Editing a minibinder against a MarR family regulator

The target was a MarR family winged helix-turn-helix transcriptional regulator from Geothrix: MSLDLILQLHRATHRVGLFLAAWEPPLGVNQAEAHILAFLAQAGPSPIGAVHRAFAHKRSTLTGVLDRLEAKGWLAREAHPEDRRSTMLRLTPKGVKQATRVKEALAALGQALAEELSPHALAATSRCLEALEHAAERAGGGD

The starting design was an 83-residue minibinder: SKLVLMQAYNKLNVAVAENQSIEELIDAIEKEAKKAKDAGDYEAYKAYKKILDIFRKAKKEAKANNSEDELYDLIEEYYLQNR

Computed backbone of the complex, before any changes:
């Protein structure tokens, strides 16, 4: 019963990835890149620690994603204006344009889901996902 | 401050995502600067004025055949020079 739910979540996540990969014109990003672009578009300039906490990536994995986004000219790393030991991440103008396209794709999927589910079911789904995040964090040691 | 400037720059880059012309972007920055001035937010006002100068410089230096992406690269370059 609980195993079936976890396997179902895995299939759903994979389907979201396939949806993003099929978007036209192509987004040119994998799922990790898409999530970071969407986060920075929403949150604005953010310390790298805030991004790490939001996505719980391994440090090496996060660095690789950030390097690729910077190489594409979408992301810039800057010294934190008020704490020179910290790095601030922000989107360039091209990066904001790309992140908006990613948000449009995700919003289209979210709208399609909202057409199938009542507001109550959507709220219950959100609570279920939050509970799963907590369970995974507590059981796995949060890394 | 540099933090206020960075935050203002990010906010205006949202208008870039709407595929507005450089003239429309300059008009949007002018509106944001006026809003900040009317609200007494002098730090935001200074930040928007600085960004306005960056966009005007980019418009003046842009070639007629520059792509939109090339214009955005020029804006980013001037931002980094003037932050």
């Amino acid at each position: 019963m609980s195993l079936d739910l976890i396997l179902q979540l895995h299939r759903a996540t994979h389907r979201v990835g396939l949806f993003l990969a099929a978007w036209e014109p192509p987004l040119g990003v994998n799922q990790a890149e898409a999530h970071i672009l969407a986060f920075l578009a929403q949150a604005g300039p953010s310390p790298i620690g805030a991004v790490h906490r939001a996505f719980a990536h391994k440090r090496s994995t996060l660095t690789g994603v950030l390097d690729r986004l910077e190489a594409k000219g979408w992301l810039a790393r800057e010294a934190h204006p008020e704490d020179r030991r910290s790095t601030m991440l922000r989107l360039t103008p091209k990066g904001v344009k790309q992140a908006t396209r990613v948000k449009e794709a995700l919003a289209a999927l979210g709208q399609a889901l909202a057409e199938e589910l009542s507001p109550h079911a959507l709220a219950a789904t959100s609570r279920c996902l939050e509970a799963l995040e907590h369970a995974a964090e507590r059981a796995g040691g949060g890394d | 401050s540099k933090l206020v400037l960075m935050q203002a720059y990010n906010k205006l880059n949202v208008a870039v995502a709407e595929n507005q012309s450089i003239e429309e972007l300059i008009d949007a920055i002018e509106k944001e600067a006026k809003k900040a001035k009317d609200a007494g937010d002098y730090e935001a006002y200074k930040a928007y004025k600085k960004i306005l100068d960056i966009f005007r410089k980019a418009k003046k230096e842009a070639k007629a055949n520059n792509s939109e992406d090339e214009l955005y690269d020029l804006i980013e370059e001037y931002y980094l020079q003037n932050r």

The binder met the target with its first and fourth helices. The first ran past the target's Pro81, Met88, Pro45 and Val96, while the fourth faced Arg90, Pro93, Lys94 and Lys97. All structures and binding outcomes here were computed, and none was checked by experiment. Each mutant was built on the best design so far, the baseline, and compared with it.

The first mutant changed the binder's Asn10 to Ser and Glu76 to Arg, and was predicted to grip the target far more loosely than the baseline. Asn10 had rested against the target's Pro45, while Glu76 had formed a salt bridge with Arg90 and touched Thr92. The mutant had no reliable docked position. Placing one positive charge opposite another was a plausible cause, though this pair could not separate the two edits.

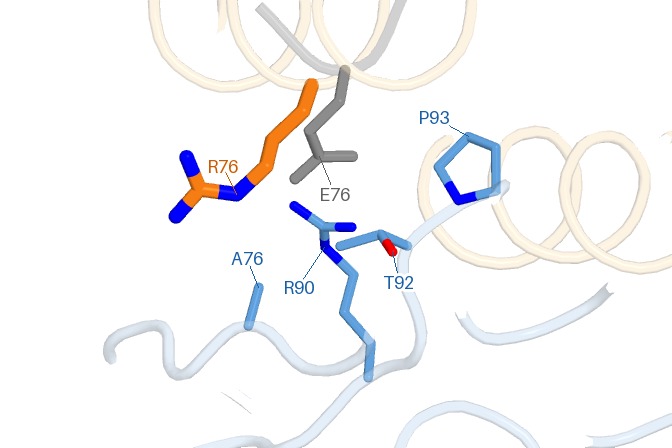
Glu76 to Arg, overlaid on the earlier pose near the target's Arg90, Thr92 and Pro93, with the old side chain gray, the new one orange and target residues blue. Here and below, any dashes link polar atoms that lie close in one sampled model; the description keeps to bonds found in a majority of the models.

According to the prediction, Gln7 to Asn with Val16 to Phe made the binder much better at holding the target. Position 7 only grazed the target's Pro45 before and after, and Phe16 kept no lasting contact where Val16 had leaned on Pro93. Elsewhere, the binder's Ile75 gained contact with Pro93, while Tyr9, Asn13 and Ala17 lost theirs with the target's Arg90, Val96 and Thr100, respectively. These shifts did not explain the gain or single out either edit. Both edits entered the baseline.

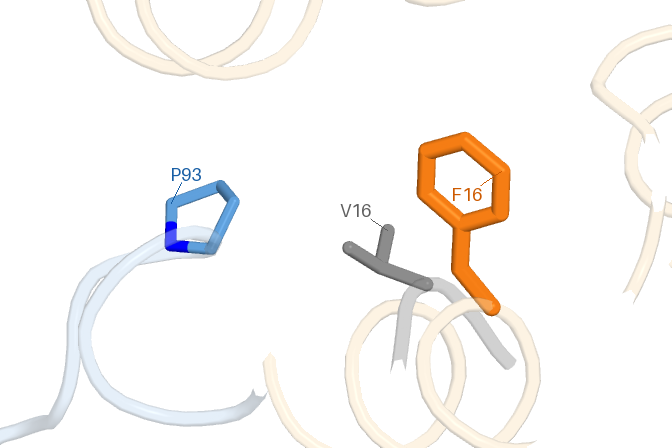
Val16 to Phe, shown with the target's Pro93.

Asn13 to Tyr with Tyr79 to His pushed predicted binding sharply downward. The binder's Asn13 had sat against the target's Pro93, and Tyr79 against Arg90. The model could not place the mutant with confidence. A large ring may have crowded position 13, or the smaller histidine may have covered Arg90 less well.

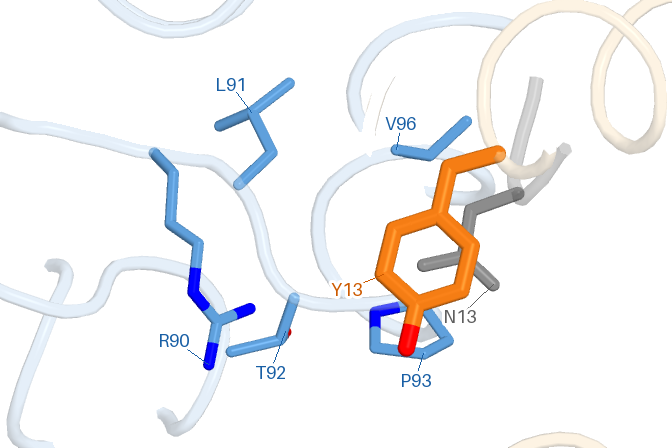
Asn13 to Tyr beside the target's Arg90, Leu91, Thr92, Pro93 and Val96.

Once Tyr9 became Ile and Asp73 became Ala, the expected grip was far looser. The binder's Tyr9 had lain against the target's Pro93, and Asp73 had paired with the positive Lys94. No dependable pose remained. Aromatic rings often stack well on proline, and alanine cannot make a salt bridge, so either loss could have mattered.

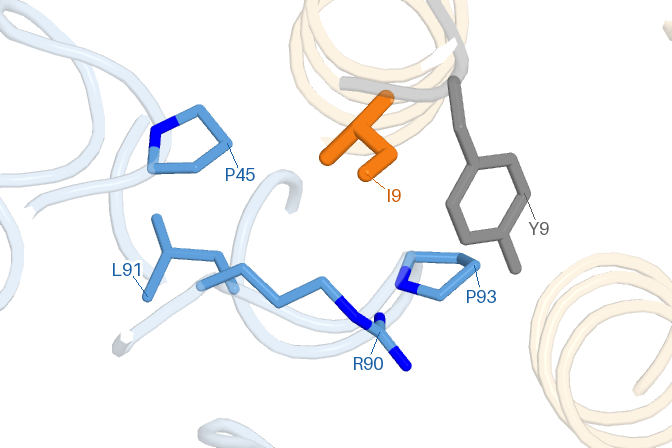
Tyr9 to Ile, overlaid on the earlier pose near the target's Pro45, Arg90, Leu91 and Pro93.

Lys2 to Trp with Glu76 to Gln left the binder much worse at holding the target in the prediction. The binder's Lys2 had touched the target's Pro81, and Glu76 had bridged to Arg90 while resting on Thr92 and Pro93. The new docking was uncertain. Glutamine has nearly the shape of glutamate without its charge, which suggested that charge mattered, but the bulky tryptophan could also have been responsible.

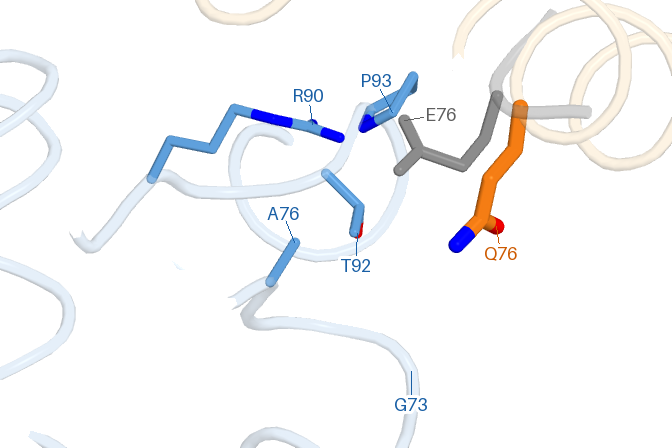
Glu76 to Gln, overlaid on the earlier pose near the target's Arg90, Thr92 and Pro93.

Tyr9 to Gln, on its own, sent computed binding steeply down. The ring that had met the target's Pro93 was gone, and the mutant had no convincing pose. Together with the isoleucine mutant, this suggested that position 9 needed a broad aromatic face, which neither a flexible polar chain nor a branched hydrophobic one could supply.

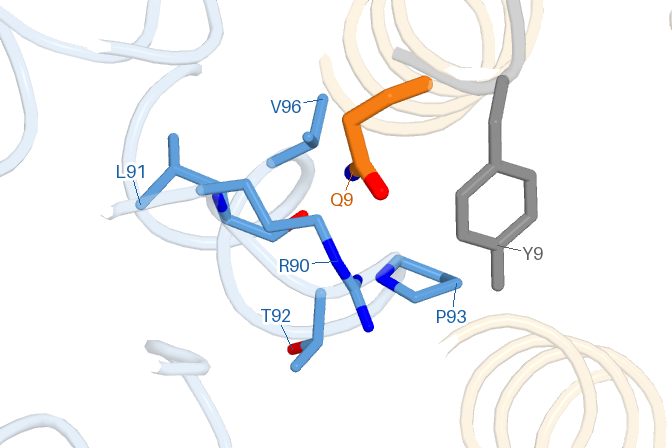
Tyr9 to Gln, overlaid on the earlier pose near the target's Arg90, Thr92, Pro93 and Val96.

With Tyr72 changed to Leu, the binder was predicted to grip more tightly than the baseline. Leucine touched the same target residues as tyrosine had: Pro93, Lys94 and Lys97. The binder's Asn13 also regained Val96, and its Asp69 formed a salt bridge with Lys97. A smaller hydrophobic side chain may have fitted the proline and the lysines' carbon chains while letting its neighbours settle closer. Leu72 was carried forward.

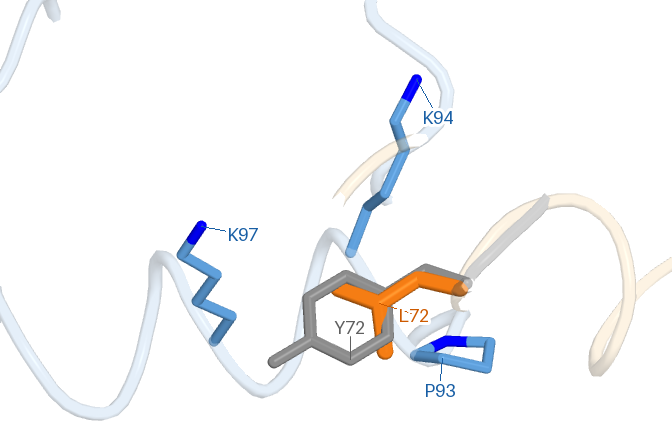
Tyr72 to Leu against the target's Pro93, Lys94 and Lys97.

The model rated Met6 to Gln with Asn13 to Asp as far worse at holding the target. The binder's Met6 had nestled among the target's Pro45, Met88 and Arg90, and Asn13 had touched Pro93 and Val96. The mutant found no secure placement. Both edits brought more polar groups to largely nonpolar surfaces, where shedding water is costly, so either could have done the damage.

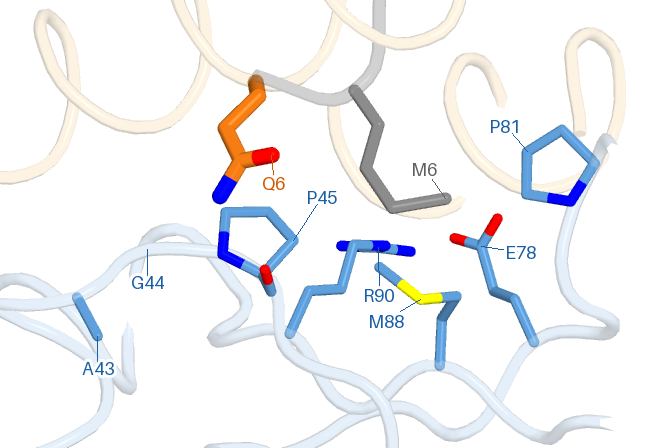
Met6 to Gln, overlaid on the earlier pose near the target's Pro45, Glu78, Met88 and Arg90.

Ala28 to Leu moved predicted binding essentially nowhere. This position lay on the binder's second helix and made no consistent contact with the target in either form, which probably explained the indifference. The baseline kept its alanine.

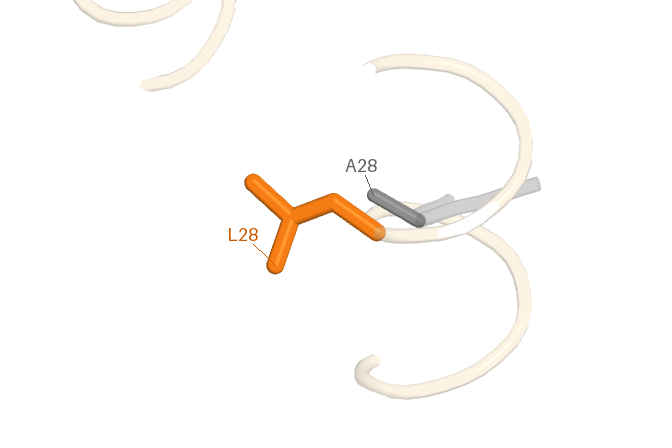
Ala28 to Leu, with no target residue near enough to draw.

With Glu76 to Arg as the only edit, the modelled grip became far looser. The binder lost the acid that had paired with the target's Arg90 beside Thr92 and Pro93, and no trustworthy pose emerged. This edit was therefore enough for a large predicted loss without Ser10, plausibly because attraction had turned into repulsion.

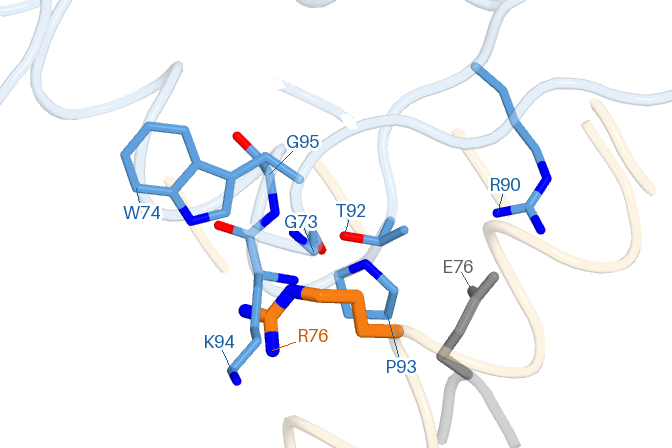
Glu76 to Arg, overlaid on the earlier pose near the target's Arg90, Thr92, Pro93 and Lys94.

According to the prediction, Glu76 to Val also made the binder much worse at holding the target. Its docking was unresolved. Valine is uncharged, so repulsion from the target's Arg90 could not be the whole story at this position. The missing salt bridge was the likelier common cause, though valine is also shorter and less suited to a helix.

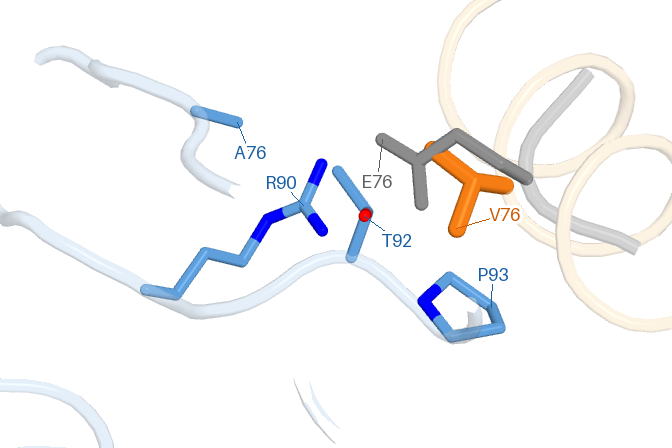
Glu76 to Val, overlaid on the earlier pose near the target's Arg90, Thr92 and Pro93.

Glu76 to Lys with Tyr79 to Ser drove expected binding far downward. Both original binder residues had engaged the target's Arg90, one through charge and the other through its ring, and without them the model found no firm pose. The loss of the acid could have accounted for this alone, leaving the serine's share unknown.

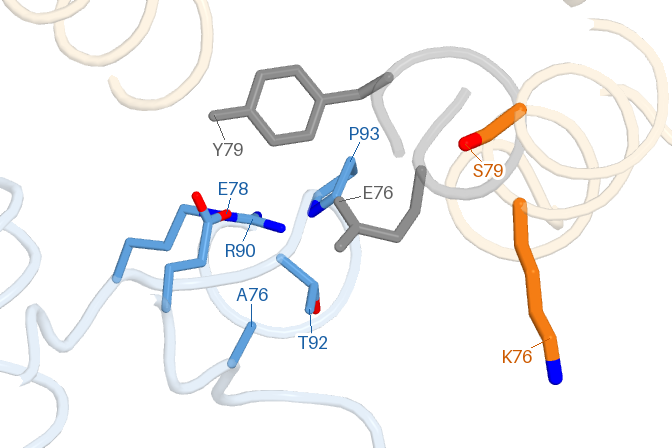
Glu76 to Lys and Tyr79 to Ser, overlaid on the earlier pose near the target's Glu78, Arg90, Thr92 and Pro93.

Once Glu76 became Gln and Arg83 became Tyr, the predicted grip was much looser than the baseline's. The binder's terminal Arg83 had formed a salt bridge with the target's Glu78, while sitting close to the like charge of Arg90. The mutant could not be docked reliably. Any relief from that repulsion apparently did not make up for removing the salt bridges at both positions.

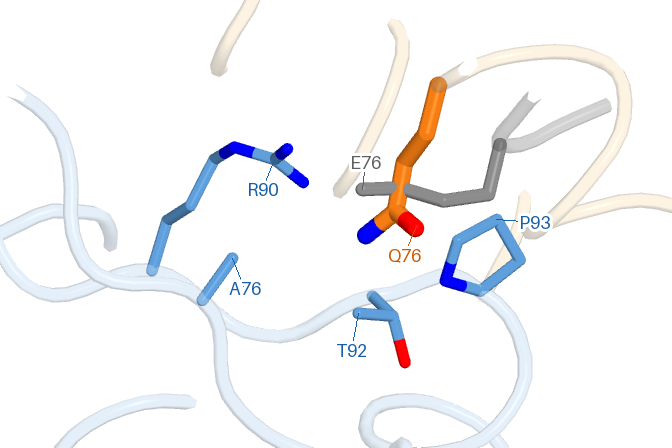
Glu76 to Gln, overlaid on the earlier pose beside the target's Ala76, Arg90, Thr92 and Pro93.

Asn10 to His with Ala28 to Leu made the binder better at holding the target, by the model's estimate. Asn10 had touched only the target's Pro45. His10 kept that contact, reached Ala41 and Gly44, and formed a hydrogen bond to the backbone of Ala41, although the binder's Asp69 slipped off Lys94. Leu28 again stayed clear of the target and had made little difference alone, so the histidine probably supplied the gain, its ring offering both a flat surface and a polar nitrogen. Both edits joined the baseline.

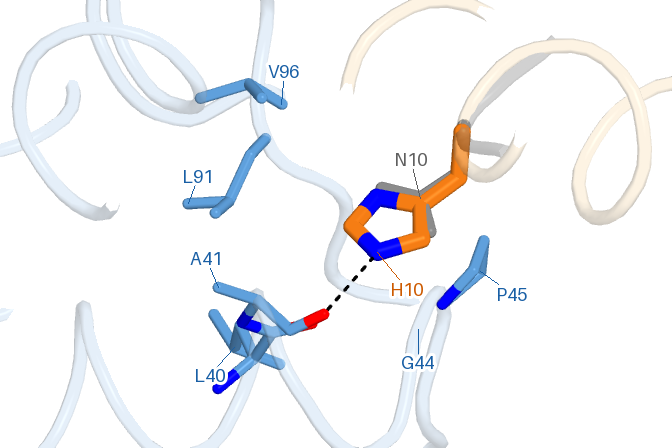
Asn10 to His beside the target's Leu40, Ala41, Gly44 and Pro45.

Arg56 to Lys with Leu72 to Asp pushed computed binding a long way down. Arg56, on the binder's third helix, had no regular contact with the target, whereas Leu72 had lain against Pro93, Lys94 and Lys97. The resulting pose was unreliable. Aspartate was the likelier culprit: despite the nearby lysines, this spot seemed to call for the nonpolar surface that leucine and tyrosine had both provided.

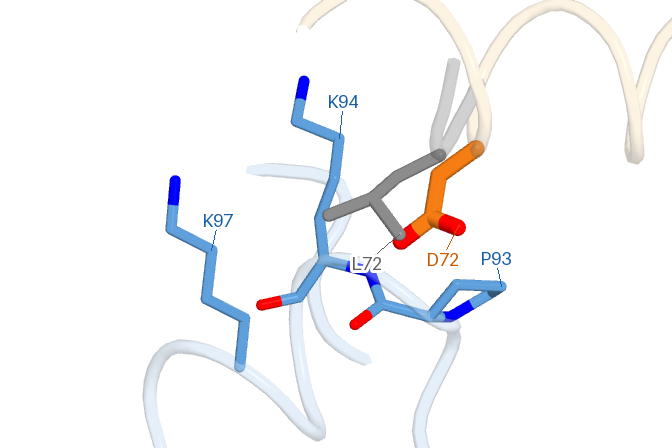
Leu72 to Asp, overlaid on the earlier pose near the target's Pro93, Lys94 and Lys97.

With Leu3 changed to Phe and Glu76 to Ile, the binder was expected to grip far more loosely. Its Leu3 had rested on the target's Pro81 and Glu82, and its Glu76 had paired with Arg90. The mutant had no credible pose. Isoleucine removed the acid just as valine had, so the result said little about phenylalanine at position 3.

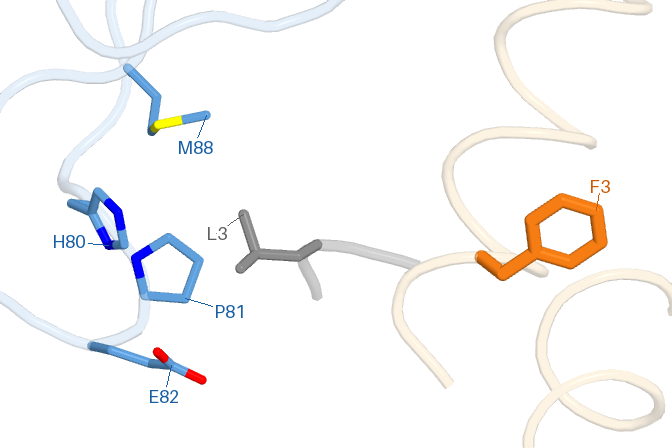
Leu3 to Phe, overlaid on the earlier pose near the target's His80, Pro81, Glu82 and Met88.

The best design overall carried Gln7 to Asn, Asn10 to His, Val16 to Phe, Ala28 to Leu and Tyr72 to Leu. It was predicted to bind far better than the start, with a confidently modelled interface.

Its sequence was: SKLVLMNAYHKLNVAFAENQSIEELIDLIEKEAKKAKDAGDYEAYKAYKKILDIFRKAKKEAKANNSEDELLDLIEEYYLQNR

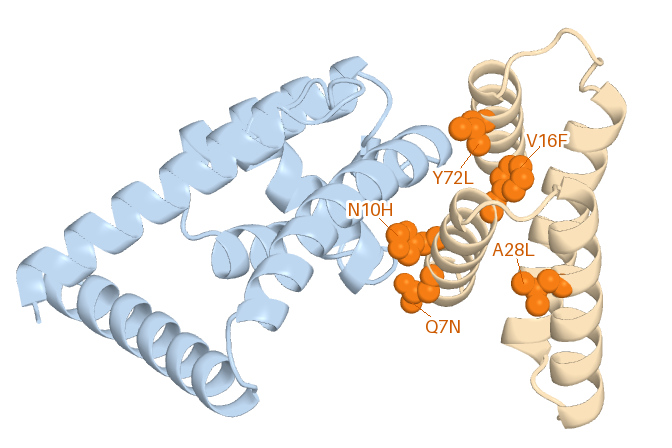
The final complex, with the target pale blue, the binder pale orange and the side chains that differ from the start shown as orange spheres.

For this target, the predictions favored an acid at binder position 76, facing the target's Arg90. Every mutant that replaced Glu76 fared far worse. They also favored covering the target's Pro93 with an aromatic ring at position 9 and a compact hydrophobic side chain at 72, and placing histidine at 10 to reach the backbone of Ala41. Asn7 and Phe16 helped as a pair, for reasons the contacts left unclear.

Other parts of the modelled interface were tested only in pairs or not at all. The binder's Lys2 and Leu3 met the target's Pro81, Met6 covered Pro45 and Met88, Asn13 sat by Pro93 and Val96, and Tyr79 lay along Arg90. Its Glu68 and Asp69 paired with the target's Lys97, Asp73 with Lys94, and Arg83 with Glu78. The predictions argued most clearly against a positive or neutral residue at 76 and against losing the ring at 9, and more tentatively against added polarity at 6 or 72 and added bulk or charge at 13.